The target was the N-acetyltransferase domain of mycothiol acetyltransferase from Kineococcus radiotolerans.

Target sequence: LAVRPFVPGADDAAWVALNAAAFATHPEQGRWTLDDLRARLAEPWFDPALLLLAEAPDGLAAFCWMKVEDGLGELYVLGVDPARSGAGLGRALLVRGLRAVAGRVDRVDLYVDGDNLRAVRLYAGLGFSRAATDVQYASGPR

Starting binder: MSREILTFPEGFGEYFDILETDPELRRELRRLARAYERAKRRSKGKEFEDPEELIESSPSLREAYEEFVEKYGPDVLGIFNLFLLMQ

Computed backbone of the complex, before any changes:
């Protein structure tokens, strides 16, 4: 699959459809409208080069949205079409997103609901460390 | 809902450069990754949240990892984590 940056305007509708598919069971994330997306595209931190799309011949398969604000990196949203789901596609796109921000930030955070143990386990397996005991100090070696 | 913060290891950008420019390190990391995967299969399906948990639980893998750390320094776990992610 080809990886390319999001093109505002041209990719809006396709992104909304992909996000709805990727988060079909999520109470809020999958329900974003075009207006919701466009509000985020208007934010000062938005950089289209940091919203990466994985594209198959028949449409968008996944996205990895990185946010950089005040020198801090965040994995804002990572979504994979369940029809193309597998650890490999999300993992590959995450690597691309990390590389895209590597020259701009020293760390990348993500936020999950603490009771979402499946998500916590997923991202721990992808190399993120949860903050249950240590990471909240940020400036310490832990 | 309470929110948890998960963080990718600090300094990860430097790890990309190191992995791209040091073919001997990549070969050693591949060797270590194969040992890791063998240990993972021997763990009888127990889920580990990160590579460090498995390394600590397998004496032979821990020994191999410690030799790697002695040769390449204390930051090697972060490099190894990124290498595993890229596989």
């Amino acid at each position: 699959l080809a990886v390319r940056p999001f093109v505002p305007g041209a990719d809006d509708a396709a992104w909304v459809a992909l996000n709805a598919a990727a988060f079909a069971t999520h109470p809020e994330q999958g329900r974003w409208t075009l207006d919701d997306l466009r509000a985020r595209l208007a934010e000062p931190w938005f950089d289209p080069a940091l919203l990466l799309l994985a594209e198959a011949p028949d449409g968008l398969a996944a996205f990895c949205w990185m946010k950089v604000e005040d020198g801090l990196g965040e994995l804002y949203v990572l979504g994979v079409d369940p029809a193309r789901s597998g650890a490999g596609l999300g993992r590959a796109l995450l690597v691309r997103g990390l590389r895209a921000v590597a020259g701009r930030v020293d760390r990348v955070d993500l936020y999950v609901d603490g009771d979402n143990l499946r998500a916590v386990r997923l991202y721990a397996g992808l190399g993120f460390s949860r903050a249950a005991t240590d990471v909240q100090y940020a400036s310490g070696p832990r | 809902m309470s929110r948890e913060i998960l963080t990718f290891p600090e300094g990860f950008g430097e790890y990309f450069d190191i992995l791209e420019t040091d073919p001997e390190l990549r070969r050693e990391l591949r060797r270590l990754a194969r040992a890791y995967e063998r240990a993972k299969r021997r763990s009888k399906g127990k889920e580990f949240e990160d590579p460090e948990e498995l390394i600590e639980s397998s004496p032979s893998l821990r020994e191999a990892y410690e030799e790697f750390v002695e040769k390449y320094g204390p930051d090697v776990l972060g490099i190894f984590n990124l290498f595993l992610l890229m596989q």

Every structure and every effect on binding described here was predicted by computation, and none was measured.

The first step changed P to H at position 51, in the binder's third helix, where the proline had no stable contact with the target. Carrying this change, the binder was predicted to bind better than the starting design, and it became the reference. H51 only grazed target A124, G125 and G127, so the gain may have come from adjustments elsewhere. Binder E10 formed a salt bridge with target R107, and binder E47 and D50 settled against target R121 and S129, although binder E49 lost a backbone hydrogen bond to target G125.

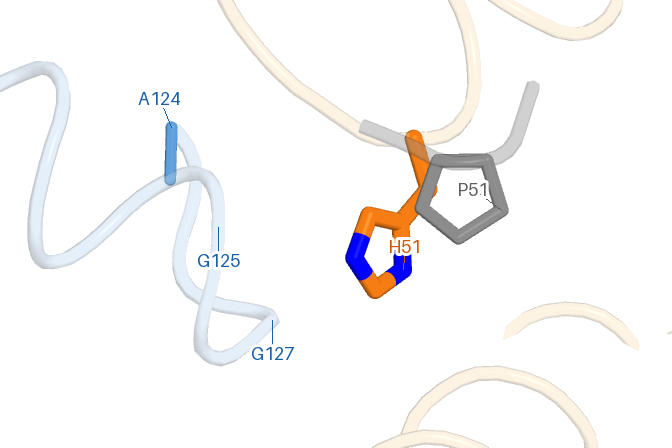
P to H at position 51, with the old side chain gray, the new one orange and target A124, G125 and G127 blue. Throughout, dashed lines are the polar contacts of just the one model drawn; the text follows the consensus of the predictions, so the two can differ.

The next step changed E to K at position 49 and H to I at position 51. Binder E49 had brushed target A124, F128 and R130, close to the light contacts of H51. Modelling the pair suggested poorer binding, and the reference was kept. K49 skimmed target A124 and G125, I51 found no lasting partner, and binder D50 left target S129. Either change could have unsettled this patch.

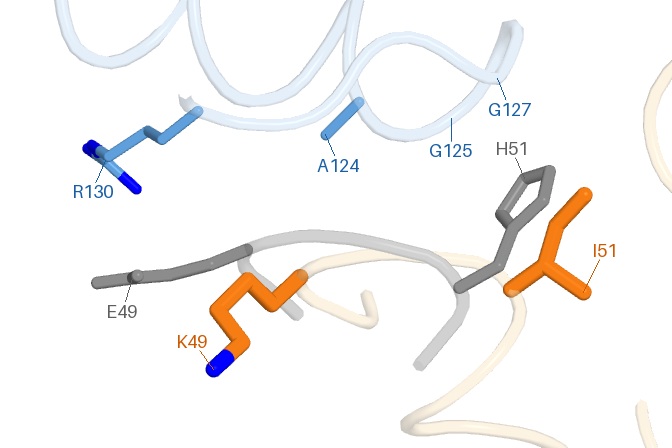
E to K at position 49 and H to I at position 51, with target A124, G125, G127 and R130.

T to L at position 7 was paired with H to S at position 51. In the binder's strand, T7 had hydrogen-bonded to target R107 and D109, while H51 lay lightly against target A124, G125 and G127. This variant was predicted to bind worse and was dropped. L7 kept the backbone bond to target S129 and touched A131, but S51 made no steady contact. Leucine's lack of a hydroxyl, the loss of histidine, or both may have been responsible.

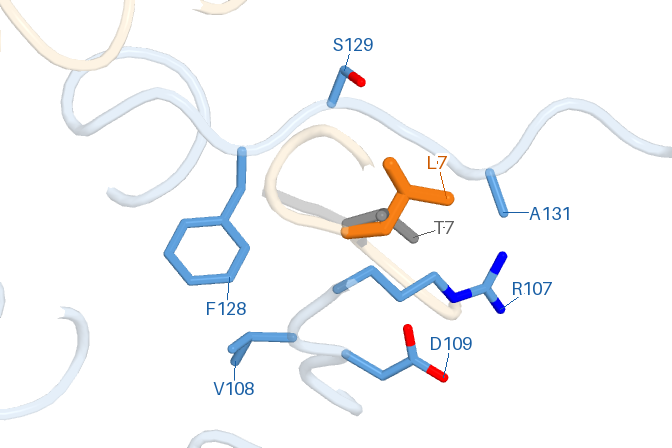
T to L at position 7, with target R107, D109, S129 and A131.

Next came L to W at position 85, in the binder's fifth helix, where the leucine nestled among target R91, L94, V95 and L126. With tryptophan present, the binder's hold was expected to loosen greatly, so leucine stayed. W85 no longer reached target L94, and distant contacts with target R107 and R121 were lost. The bulky ring probably could not fit without shifting the binder.

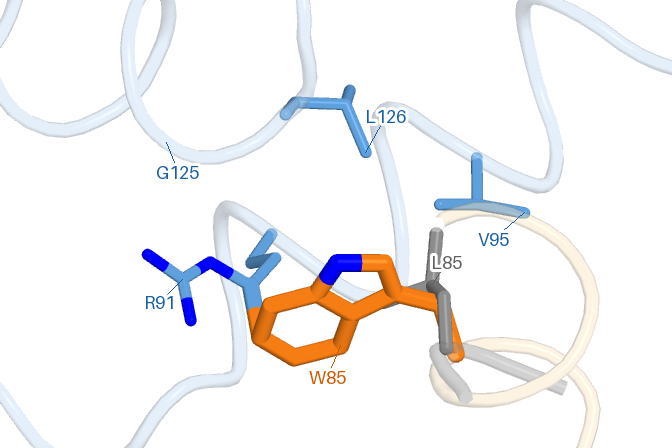
L to W at position 85, with the old binder laid onto the new pose beside target R91, V95, G125 and L126.

E to D at position 10 and E to F at position 47 replaced binder loop residues that formed salt bridges with target R107 and R121, respectively. The prediction marked this as probably a neutral step, and it was not adopted. D10 and F47 still touched the same partners without the bridges, which suggested that neither charge pair was essential, though opposing effects could have cancelled.

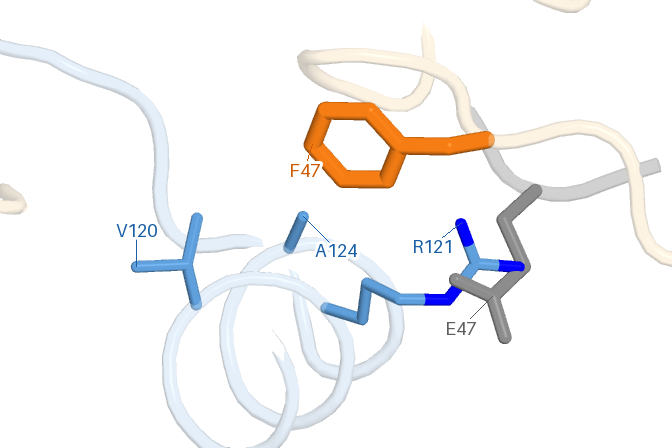
E to F at position 47, with target V120, R121 and A124.

L to V at position 85 shortened the side chain that lay against target R91, L94, V95 and L126. Carrying valine, the binder was predicted to bind worse than the reference, which stood. V85 kept target R91 and L126 but lost L94 and V95. Although still hydrophobic, it was apparently too short to span the patch.

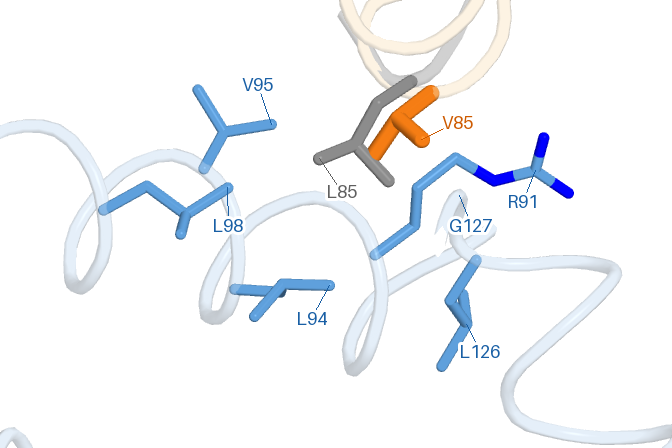
L to V at position 85, with target R91, L94, V95 and L126.

In the binder's first helix, F to D at position 12 came with F to Y at position 16. F12 had covered target L98, A102 and V105 through V108, and F16 had covered V95, L98, R99 and A102. The calculation pointed to poorer binding, and both phenylalanines were retained. D12 hydrogen-bonded to the target backbone at G103, V105 and D106, and Y16 did so at R99, but neither touched L98. The polar contacts probably did not repay the lost hydrophobic burial.

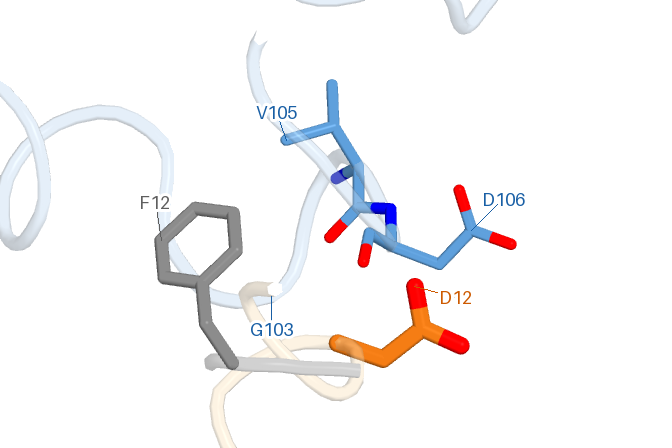
F to D at position 12, with the old binder laid onto the new pose beside target G103, V105 and D106.

T to S at position 7 was combined with E to G at position 49. The threonine had bonded to target R107, D109 and S129, whereas the glutamate only grazed A124, F128 and R130. The variant was predicted to bind about as well as the reference and was not carried forward. S7 kept the bonds to target D109 and S129, and G49 brushed A124. Serine's hydroxyl seemed to preserve what mattered in threonine.

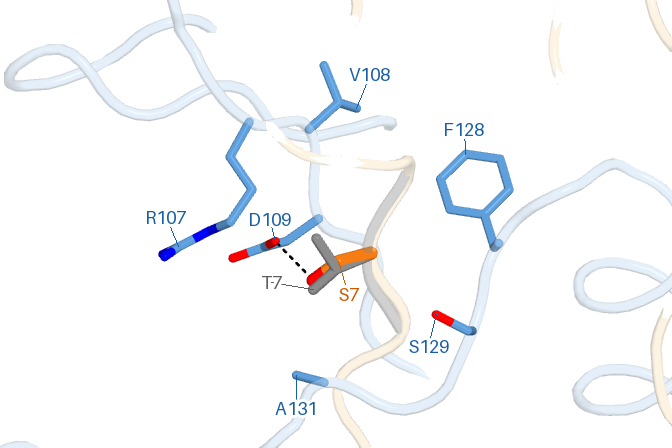
T to S at position 7, with target R107, D109 and S129.

L to K at position 85 put a charge where leucine had met target R91, L94, V95 and L126. With lysine there, the modelled hold weakened sharply, and the change was rejected. The binder could not be placed reliably, so no new contacts could be read. Burying a positive charge among hydrophobic residues and beside an arginine was a likely cost.

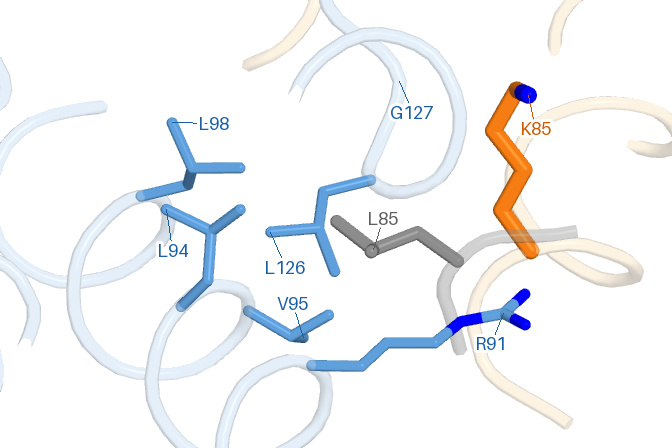
L to K at position 85, with target R91, L94, V95 and L126.

The following step changed T to I at position 7 and F to D at position 8. Binder T7 had hydrogen-bonded to target R107 and D109, and binder F8 had rested on target L98, G127 and F128. The computed verdict was a much worse binder, and the reference remained. No trustworthy pose emerged. Removing a hydroxyl and putting a charge at a hydrophobic site could both have contributed.

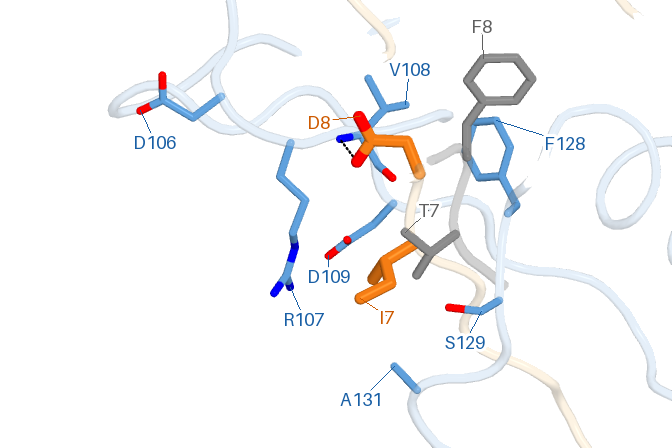
T to I at position 7 and F to D at position 8, with target R107, V108, D109 and F128.

H to P at position 51 restored the original proline, alongside N to R at position 81. The histidine had skimmed target A124, G125 and G127, and the asparagine had hydrogen-bonded to the backbone of G127. Carrying both changes, the binder was expected to bind worse, and neither was kept. P51 and R81 made no persistent contact, and binder D50 again left target S129. This agreed with the first step, although arginine's share could not be separated.

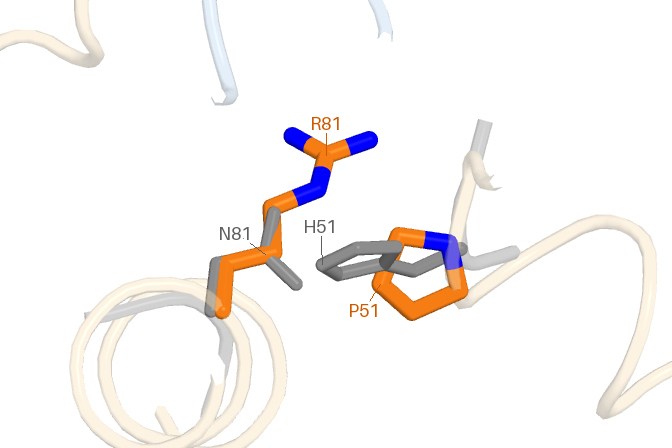
H to P at position 51 and N to R at position 81, with the old binder laid onto the new pose.

L to F at position 85 offered an aromatic ring to leucine's partners, target R91, L94, V95 and L126. Modelling indicated far poorer binding, so the reference was unchanged. F85 touched the same residues, and the one loss, between binder D50 and target S129, hardly explained so large a drop. A flat, rigid ring may have fitted less well than a branched chain.

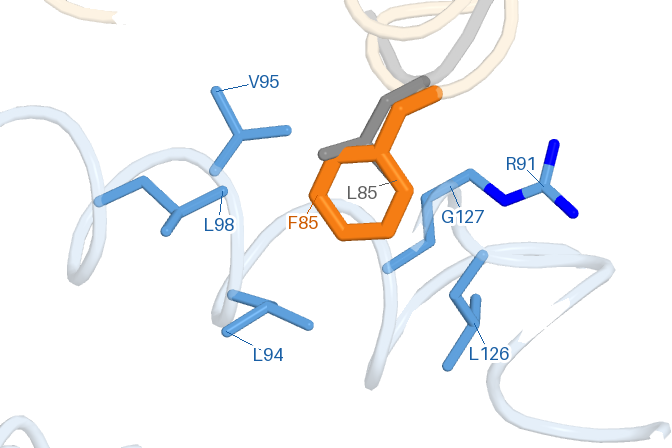
L to F at position 85, with target R91, L94, V95 and L126.

In the binder's strand, E to R at position 4 accompanied I to Y at position 5. E4 had formed a salt bridge with target R130, and I5 had lain against target D109 and Y111. This variant was predicted to bind worse and was set aside. R4 brought a like charge near target R130, while Y5 gained hydrogen bonds to target R107 and D109 but lost the backbone bond to A131. Repulsion or weaker strand pairing may have outweighed the gains.

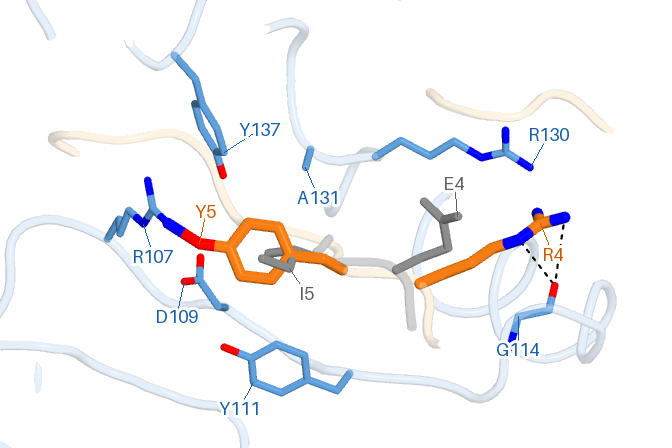
E to R at position 4 and I to Y at position 5, with target R107, D109, Y111 and R130.

I to R at position 5 was then tried with T to S at position 7. The isoleucine had touched target D109 and Y111, and the threonine had bonded to R107 and D109. With this pair present, the binder's hold was predicted to tighten, and the design became the reference. R5 kept the packing and the backbone bond to target A131 and added a salt bridge with D109, to which S7 also bonded. The new bridge plausibly helped, despite the nearby positive charge of target R107 and that residue's lost bridge to binder E10, but neither change was tested alone.

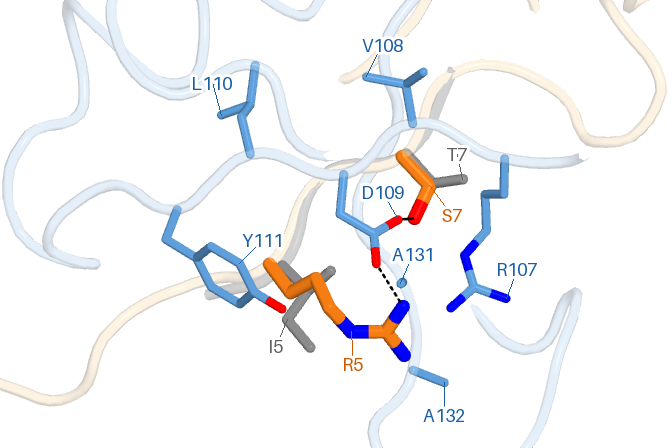
I to R at position 5 and T to S at position 7, with target R107, D109, Y111 and A131.

L to T at position 6 came with F to L at position 12. Binder L6 had pressed against target L110 and F128 through R130, and binder F12 against target L98, A102 and V105 through V108. The prediction labelled this a much worse binder, and it was discarded. T6 packed only against target L110 and F128, despite a new hydrogen bond to the S129 backbone, and L12 only against target L98 and A102. Both smaller side chains probably left surface uncovered.

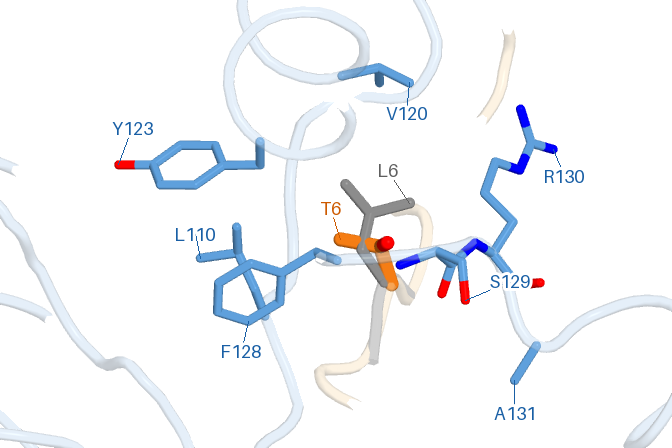
L to T at position 6, with target L110, F128, S129 and R130.

Another step changed R to K at position 3 and F to Q at position 8. The arginine had leaned on target Y111, and the phenylalanine on L98, G127 and F128. Carrying these changes, the binder was computed to bind far worse, and the reference held. K3 traded target Y111 for a salt bridge with D113, and Q8 hydrogen-bonded to the target backbone at G127 while still touching L98 and F128. A polar amide was probably a poor substitute for the ring, though the lysine may also have cost something.

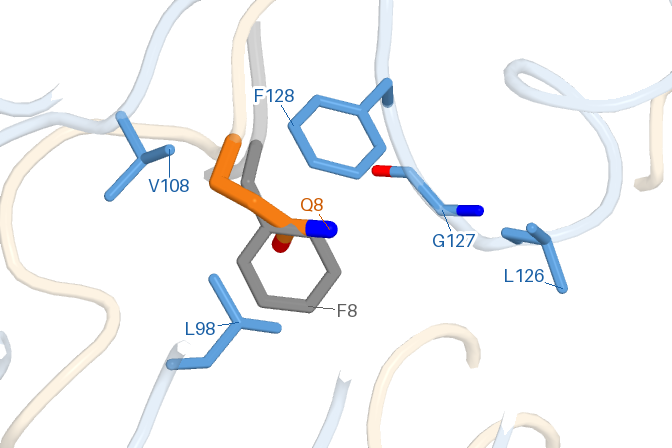
F to Q at position 8, with target L98, V108, G127 and F128.

F to M at position 8 was joined by D to M at position 50. Binder F8 had sat on target L98, G127 and F128, and binder D50 on target S129. The calculation suggested much poorer binding, and both changes were dropped. M8 kept the ring's partners, M50 moved to target A124 and R130, and binder N81 lost its hydrogen bond to target G127. The contacts gave no clear explanation, but aromatic shape at position 8 or aspartate at position 50 may have mattered.

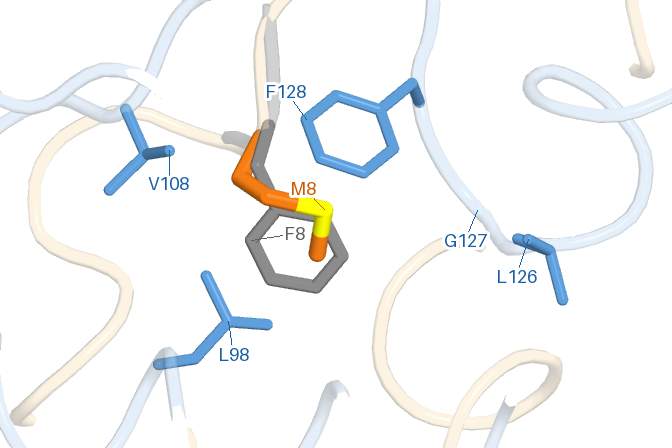
F to M at position 8, with target L98, V108, G127 and F128.

E to F at position 47 returned, now with A to V at position 64. Binder E47 had formed a salt bridge with target R121, while A64, in the binder's fourth helix, had no regular target contact. The variant was predicted to bind better and became the reference. F47 lay against target R121, as aromatic rings often do with arginine, and V64 stayed out of the interface. Since F47 had earlier been part of a neutral pair, the gain may have depended on valine acting within the binder or on the different surrounding sequence.

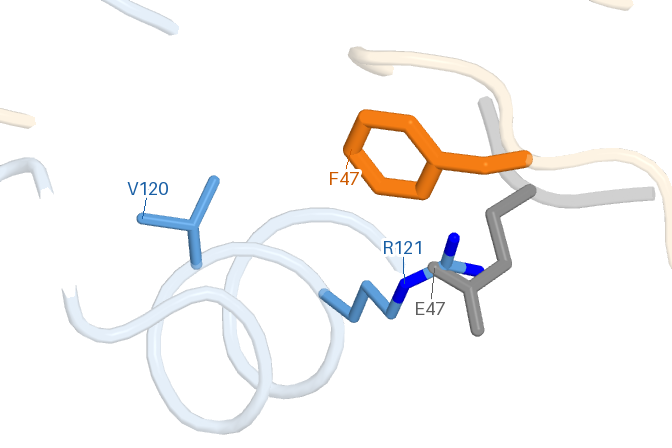
E to F at position 47, with target V120 and R121.

F to L at position 68 was made together with N to V at position 81. Binder F68 had no lasting target contact, and binder N81 had touched target G127 and hydrogen-bonded to its backbone. With both changes present, the hold was expected to tighten, and this design became the reference. L68 remained off the interface, V81 rested on target G127 without the hydrogen bond, and binder F16 regained target A102. Nonpolar packing at position 81 or a subtle resettling of the binder's helices could have accounted for the gain.

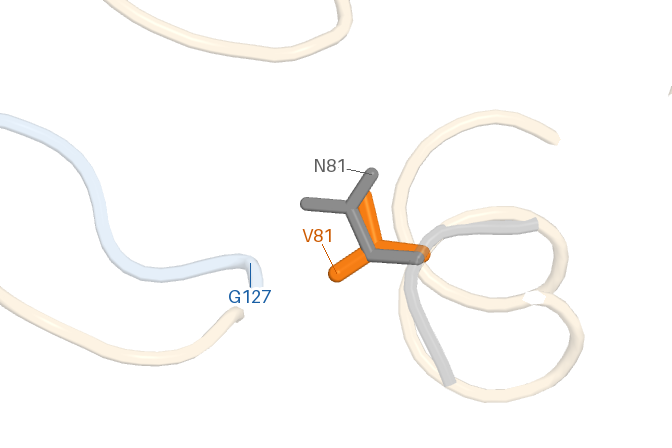
N to V at position 81, with target G127.

That design was the best overall, with a confidently modelled interface and far better predicted binding than the start. It carried R5, S7, F47, H51, V64, L68 and V81 in place of the original residues.

Final binder: MSRERLSFPEGFGEYFDILETDPELRRELRRLARAYERAKRRSKGKFFEDHEELIESSPSLREVYEELVEKYGPDVLGIFVLFLLMQ

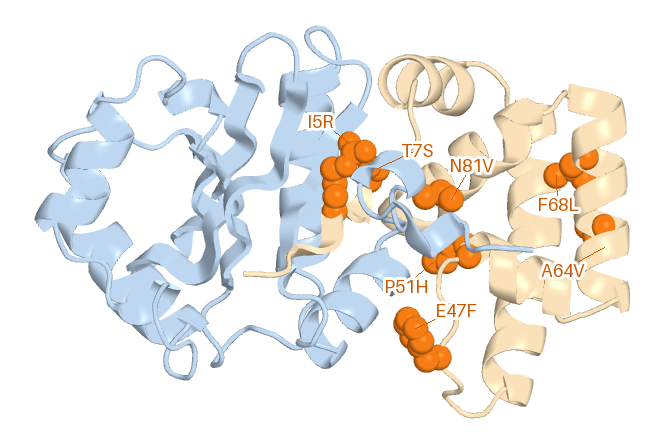
The final complex, with the target pale blue, the binder pale orange and the side chains that differ from the start as orange spheres.

Against this target, the predictions favored a binder strand, around positions 4 to 8, whose backbone paired with target V108, L110 and V112 on one side and S129 and A131 on the other. Its preferred polar side chains complemented their neighbors: glutamate at position 4 by target R130, and arginine at position 5 and a small hydroxyl at position 7 by target D109. Around the edge, the predictions favored histidine at binder position 51 and, only as parts of pairs, F47 with V64 and V81 with L68.

The hydrophobic interface rested on binder L6, F8, F12, F16 and L85, facing target L94, V95, L98, A102, L110, L126 and F128. The evidence was clearest at position 85, where leucine was predicted to beat shorter, aromatic and charged replacements. The others were changed only in pairs, but every such step lowered predicted binding, which argued for keeping leucine at position 6 and phenylalanine at positions 8, 12 and 16. The predictions favored designs that avoided shrinking these side chains, making them polar, or placing a positive charge at position 4 beside target R130.